# Fitting a nanobody to a MIP18 family-like protein

How do you grip a surface where greasy side chains sit among charged groups and exposed backbone? Covering hydrocarbon is favorable, but any polar group that loses its water needs a new partner. That is the problem posed by the loops and helices of our target, a MIP18 family-like domain-containing protein from Acidimicrobiaceae.

Here is the target: MVEETAKKEILDLAWSALRGVIDPELALDIVALGLIYRMEFVEDRLECDMTLTTLGCPVSESMPIQVQEVLERCCSTEVEVKLVWSPPWGVEMIDPVSAKALGLRR

And here is the starting binder, a nanobody: QVQLQESGGGLVQAGGSLRLSCAASGNTSGINAVGWYRQAPGKERELVASILGSFLTDYADSVKGRFTISRDNAKNTVYLQMNSLKPEDTAVYYCAAINTADLPDSDGYEDAYKYWGQGTQVTVSS

The predicted pose of the binder on its target:
Amino acid sequence: MVEETAKKEILDLAWSALRGVIDPELALDIVALGLIYRMEFVEDRLECDMTLTTLGCPVSESMPIQVQEVLERCCSTEVEVKLVWSPPWGVEMIDPVSAKALGLRR
Amino acid sequence: QVQLQESGGGLVQAGGSLRLSCAASGNTSGINAVGWYRQAPGKERELVASILGSFLTDYADSVKGRFTISRDNAKNTVYLQMNSLKPEDTAVYYCAAINTADLPDSDGYEDAYKYWGQGTQVTVSS
Repeated sequence: MVEETAKKEILDLAWSALRGVIDPELALDIVALGLIYRMEFVEDRLECDMTLTTLGCPVSESMPIQVQEVLERCCSTEVEVKLVWSPPWGVEMIDPVSAKALGLRR
Repeated sequence: QVQLQESGGGLVQAGGSLRLSCAASGNTSGINAVGWYRQAPGKERELVASILGSFLTDYADSVKGRFTISRDNAKNTVYLQMNSLKPEDTAVYYCAAINTADLPDSDGYEDAYKYWGQGTQVTVSS
């Protein structure tokens, strides 16, 4: 119970910290872009599945490392970041408020 | 401030092609979202194509497969290549732009595009 409350607080902090990670091409944070597919505790390890807006770009190697470092810094816990490609990312993953402001069809 | 200037409109027969250009000038640093809108007489303005960054494109269903948006950052210019034109594509075409970091969090606006060109007429004859 207390342990689960601490995990919820850590998850809230983790989501907030990731809003500081900006996609350099699109100038939106990776949370607003919908690049974080899963973030949860598995036992005492924080697991994060993330994707990227495009394959083979220079940020494909650096962005997961940056996310790993941000999460390790914000959370005193073991962190595992995994780059995933399914489902493929698309404009439909962008935060609804940002998407509406840009006129993107969803 | 950013100024947008459209060019490339005109009269073309159905099945033809046109290429619109949207040249940006002024403080263009950080402009990373550009859209092409069109408005036919008596109709609401609609977004037909957009590009976010240099590659992320989106199209209205009515133009998908016929129109292609592209961007040349060295020239601060966004293009709309319009192929297989139909009479229903007749409209005034406007380019619009914004830096996504400046997206309004206000709920009072229908779209967030801050900068607008004056428009270019496209007329497709049957």

Every structure and every effect on binding that I describe is computed rather than measured. Numbering runs sequentially along each chain, without an antibody scheme. Each step makes substitutions in the parent sequence, meaning the best binder so far.

## 1. Position 100

We begin in the binder's CDR3 loop with threonine 100 to isoleucine, which scores below the parent sequence. Threonine hydrogen-bonds to the backbone of target Leu26 and Ala27 while touching Leu28 and Leu102. Isoleucine has no hydroxyl for those bonds, which may matter in this background, but the variant cannot be placed reliably on the target.

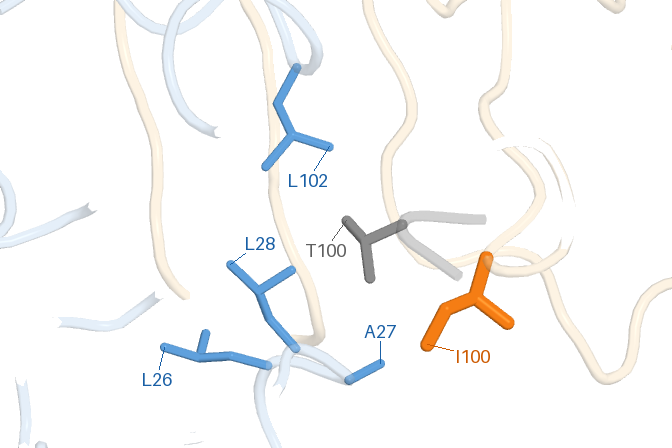
Threonine 100 to isoleucine, with the old side chain gray, the new one orange, and target Leu26, Ala27, Leu28 and Leu102 blue. Dashes in these pictures mark polar contacts in a single prediction; a bond that most other predictions lack is treated as absent in the text.

## 2. Positions 53 and 54

In CDR2, glycine 53 to serine with serine 54 to asparagine is expected to reduce affinity. The glycine only grazes target Glu25 and Leu26, while the original serine hydrogen-bonds to Glu25. Larger residues may crowd this approach, though we have no dependable structure to check.

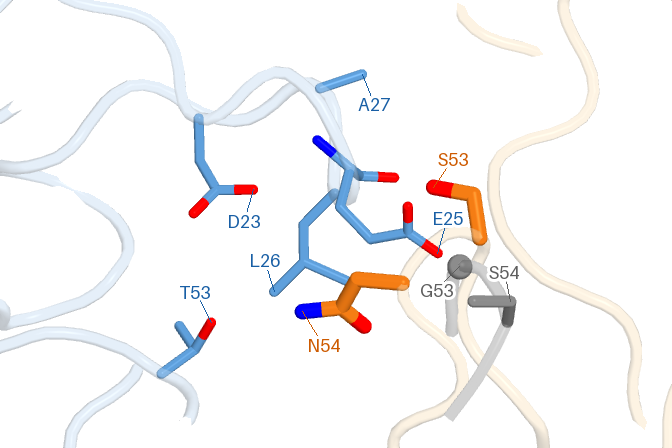
Glycine 53 to serine and serine 54 to asparagine, overlaid on the earlier pose near target Glu25 and Leu26.

## 3. Positions 58, 104 and 112

Next come aspartate 58 to asparagine, proline 104 to arginine and alanine 112 to proline. Together they score below the parent sequence. Binder Asp58 contacts target Leu104 and Arg105, Pro104 has no stable partner, and Ala112 shares a backbone hydrogen bond with target Ala101. Proline could disturb that bond, but the new arrangement is uncertain and the three effects are inseparable.

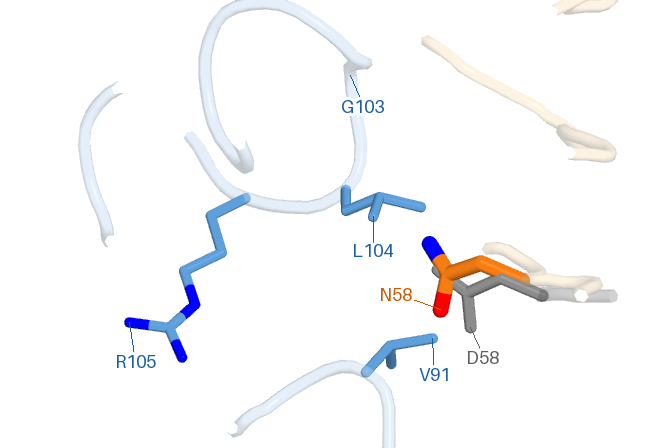
Aspartate 58 to asparagine, near target Gly103, Leu104 and Arg105.

## 4. Position 56

Leucine 56 to tryptophan, in CDR2, is expected to reduce affinity. Leucine nestles against target Leu26, Trp89 and Val91. An indole may be too bulky for that hydrophobic patch, although no trustworthy pose emerges to confirm it.

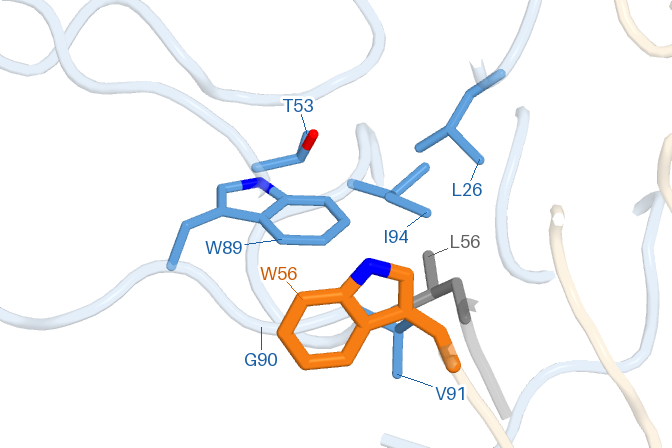
Leucine 56 to tryptophan, near target Leu26, Trp89 and Val91.

## 5. Positions 55 and 108

Phenylalanine 55 to tryptophan with glycine 108 to aspartate scores far above the parent sequence. In CDR2, phenylalanine lies against target Glu25, Thr53 and Thr54. Tryptophan covers Glu25, Leu26 and Thr53, and its ring NH allows a hydrogen bond to Glu25. Neighboring binder Ser54 trades a hydrogen bond to that glutamate for a backbone pairing with it.

Position 108 makes no lasting contact either way, so tryptophan is the likelier cause, though it is not tested alone. We carry both forward.

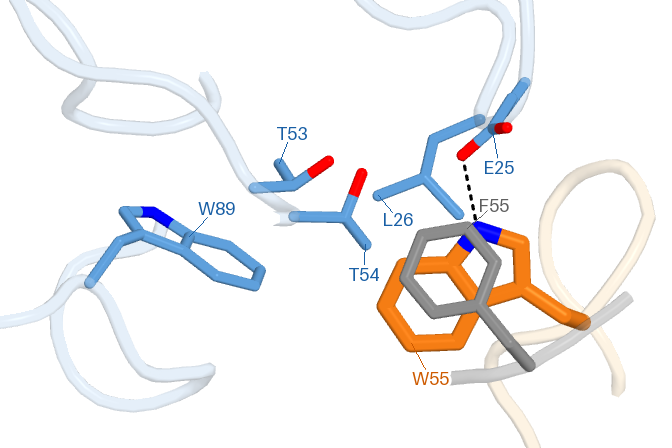
Phenylalanine 55 to tryptophan, near target Glu25, Leu26 and Thr53.

## 6. Position 104

Proline 104 to tyrosine scores below the new parent sequence. This CDR3 proline now rests on target Ala101, whereas tyrosine hydrogen-bonds to target Asp29. Binder Ala112 meanwhile loses its backbone bond to Ala101, suggesting a loop rearrangement that costs more than it gains.

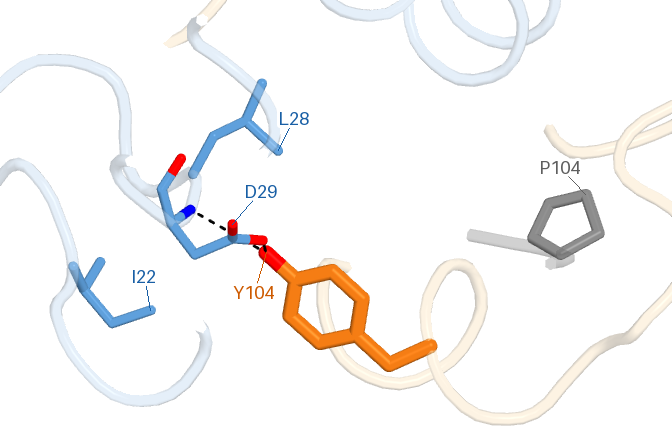
Proline 104 to tyrosine, with the old binder overlaid on the new pose near target Ile22, Leu28 and Asp29.

## 7. Positions 55, 98 and 104

Now take tryptophan 55 to phenylalanine, isoleucine 98 to arginine and proline 104 to arginine. The combination is expected to reduce affinity greatly, and its placement is unresolved. Phenylalanine cannot keep the side-chain bond to target Glu25, and charges replace residues lying near target Leu102 and Ala101. Any of these could contribute.

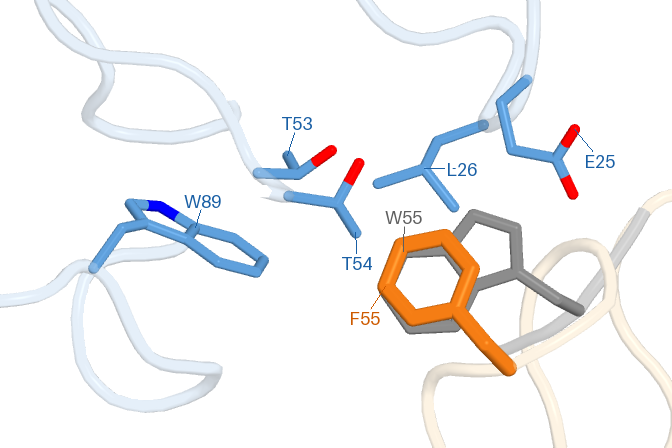
Tryptophan 55 to phenylalanine, near target Glu25, Leu26 and Thr53.

## 8. Position 100

Threonine 100 to valine is expected to enhance affinity. The shape hardly changes, since a methyl replaces a hydroxyl. A hydrogen bond to the backbone of target Ala27 gives way to packing against Leu28, Ser98 and Leu102, and binder Ser50 and Leu52 also gain contacts. Nonpolar packing seems worth more here than the lost bond. Valine joins the parent sequence.

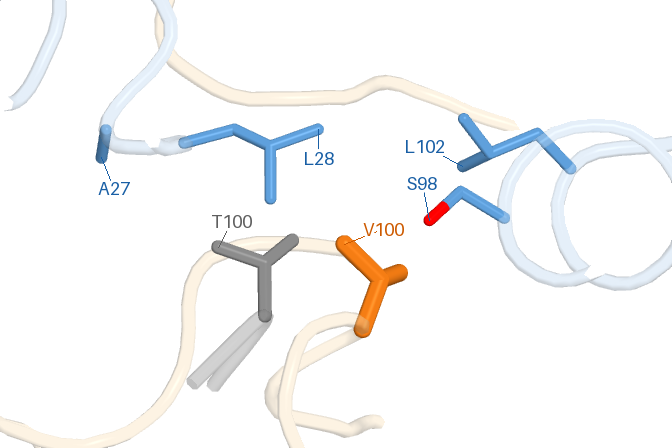
Threonine 100 to valine, near target Ala27, Leu28, Ser98 and Leu102.

## 9. Position 53

Glycine 53 to lysine scores far below the parent sequence. Glycine just brushes target Glu25 and Leu26, and the lysine variant has no reliable pose. Taken with step 2, this suggests that CDR2 needs glycine's small size or backbone freedom.

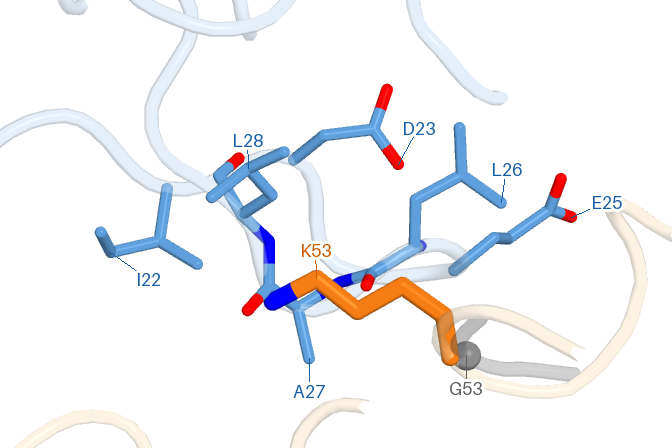
Glycine 53 to lysine, overlaid on the earlier pose near target Asp23, Glu25 and Leu26.

## 10. Position 113

With tyrosine 113 to leucine, the design scores far below the parent sequence. This CDR3 tyrosine hydrogen-bonds to the backbone of target Ala101. Leucine, shorter and without a hydroxyl, finds no steady partner. The salt bridge from binder Asp58 to target Arg106 also disappears, and new packing elsewhere apparently fails to compensate.

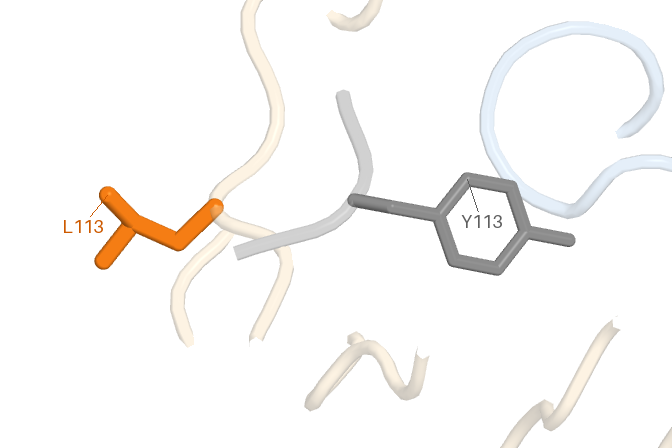
Tyrosine 113 to leucine, with the old binder overlaid on the new pose and no target residue close enough to draw.

## 11. Position 56

Leucine 56 to isoleucine is expected to reduce affinity sharply. Both isomers touch target Leu26 and Val91, but isoleucine exchanges Leu104 for Trp89. Nearby, binder Ser54 loses its bonds to the backbone of target Glu25 and bonds to the side chain instead. Branching closer to the main chain may shift CDR2.

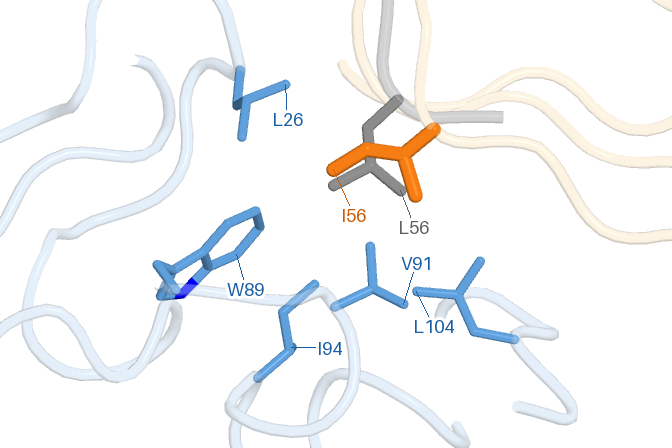
Leucine 56 to isoleucine, near target Leu26, Trp89, Val91 and Leu104.

## 12. Positions 55, 100 and 104

Tryptophan 55 to phenylalanine, valine 100 to threonine and proline 104 to arginine together score far below the parent sequence. Phenylalanine gives up the hydrogen bond to target Glu25. Threonine regains the target's Ala27 backbone but loses Ser98 and Leu102. Arginine reaches target Ile22, Leu28 and Asp29, where proline only skimmed Val97, so added contacts need not rescue a design.

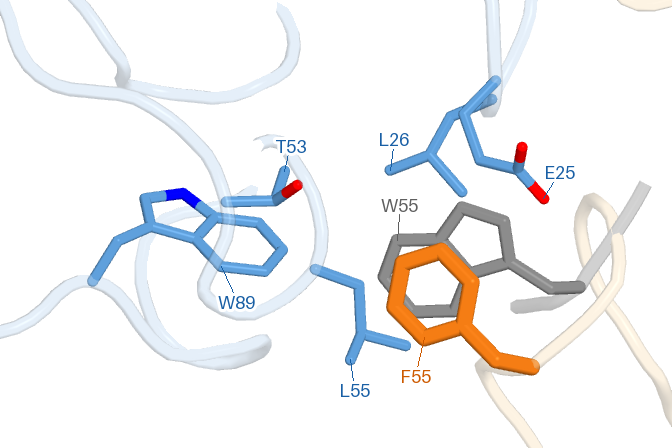
Tryptophan 55 to phenylalanine, near target Glu25, Leu26 and Trp89.

## 13. Positions 58, 100 and 109

Aspartate 58 to asparagine, valine 100 to isoleucine and tyrosine 109 to glutamine are jointly expected to enhance affinity. Asparagine stays against target Leu104 and exchanges the Arg106 salt bridge for hydrogen bonds to the backbone of Leu102 and Gly103, plausibly because its amide can donate them. Isoleucine keeps target Leu28 and Ser98 but not Leu102, and glutamine loses tyrosine's contact with target Lys100.

All three go forward. Notice that this isoleucine scores lower in step 1, and this asparagine belongs to the losing set in step 3. The surrounding sequence seems to matter.

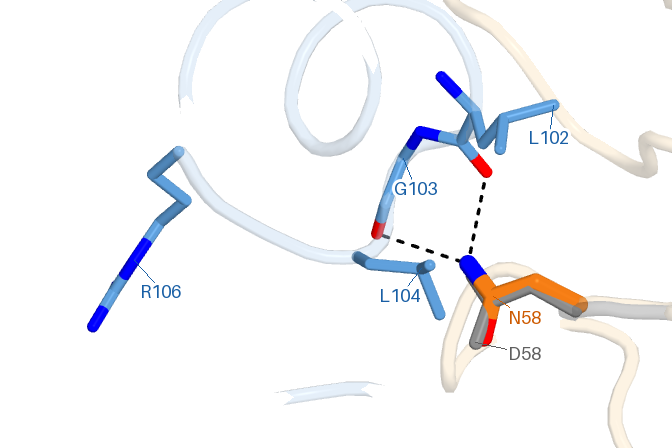
Aspartate 58 to asparagine, near target Leu102, Gly103, Leu104 and Arg106.

## 14. Positions 55, 100 and 112

Tryptophan 55 to phenylalanine, isoleucine 100 to threonine and alanine 112 to glycine score far below the parent sequence. Position 55 loses its bond to target Glu25 and its packing on Leu26 and Thr53. Threonine and glycine gain bonds to the target backbone at Leu26 and Ala101, respectively, but binder Asn32 and Ser50 lose theirs at Ala27 and Leu102. The cost may be spread across the interface.

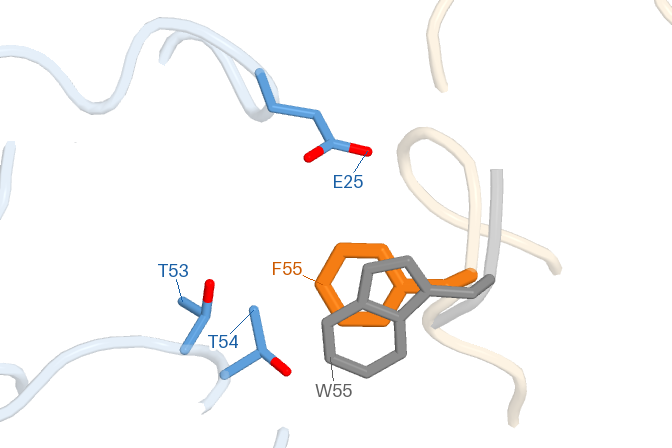
Tryptophan 55 to phenylalanine, with the old binder overlaid on the new pose near target Glu25, Thr53 and Thr54.

## 15. Position 107

Aspartate 107 to tyrosine, in CDR3, scores above the parent sequence. Aspartate offers only a backbone hydrogen bond to target Lys100. Tyrosine keeps it, lies against Lys100 and Ala101, and bonds to the backbone of Val97 and Ala101. A ring with a polar tip appears to suit this helix, and binder Gln109 and Ala112 gain contacts there too. We keep it.

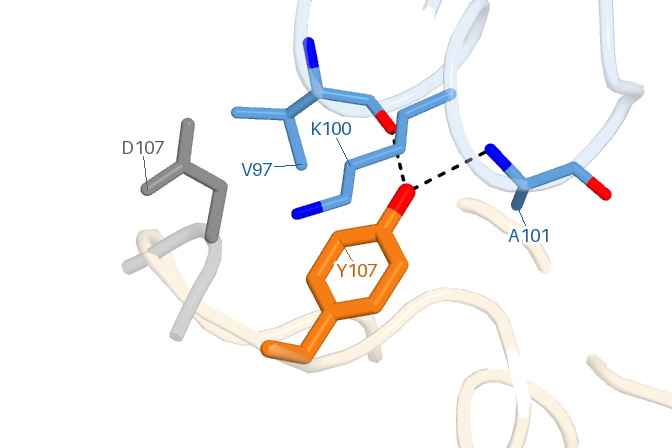
Aspartate 107 to tyrosine, near target Val97, Lys100 and Ala101.

## 16. Position 56

Leucine 56 to tyrosine is expected to reduce affinity substantially. Tyrosine retains target Val91 but leaves Leu26 for Leu104, while binder Leu52 and Trp55 lose contact with target Leu28 and Thr53, respectively. As with tryptophan and isoleucine, the likely problem is shape.

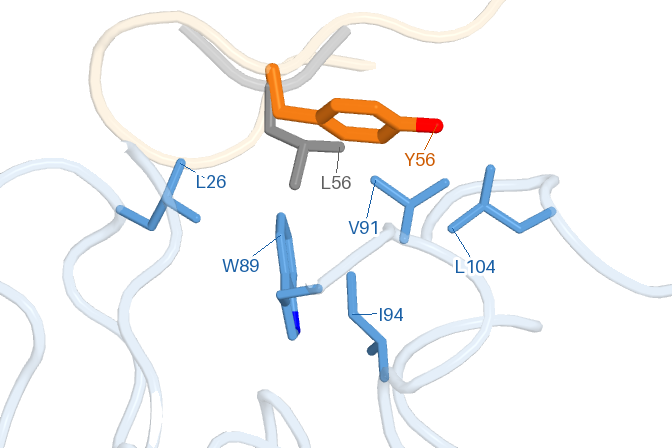
Leucine 56 to tyrosine, near target Leu26, Val91 and Leu104.

## What this target wants

The best design comes from step 15. It scores far above the start, with a confidently predicted interface, and carries the substituted residues Trp55, Asn58, Ile100, Tyr107, Asp108 and Gln109.

Here is its sequence: QVQLQESGGGLVQAGGSLRLSCAASGNTSGINAVGWYRQAPGKERELVASILGSWLTNYADSVKGRFTISRDNAKNTVYLQMNSLKPEDTAVYYCAAINIADLPDSYDQEDAYKYWGQGTQVTVSS

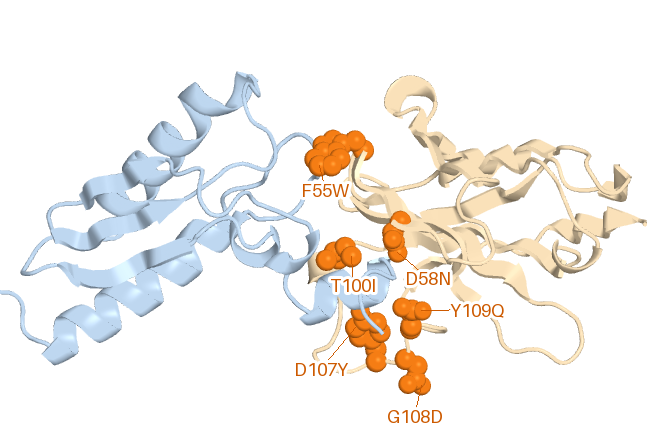
The final complex, with the target pale blue, the binder pale orange, and side chains that differ from the start as orange spheres.

Around the target's Glu25 and Leu26, the predictions favor a closely fitted CDR2: glycine at 53, serine at 54 bonding to backbone, tryptophan at 55 both packing and donating a hydrogen bond, and specifically leucine at 56. Between target Leu28 and Ser98, they favor a branched nonpolar residue at binder position 100, with isoleucine succeeding only in the later background.

Along the target's stretch from Val97 to Gly103, they favor side chains that hydrogen-bond to backbone: the binder's Tyr107 and Tyr113, supported by Ser50 and Asn58. They argue against enlarging binder Gly53, reshaping Leu56, replacing Pro104 or shortening Tyr113, and every combination that restores Phe55 scores far lower. Overall, the predictions favor snug packing with polar groups placed to meet the target's exposed backbone.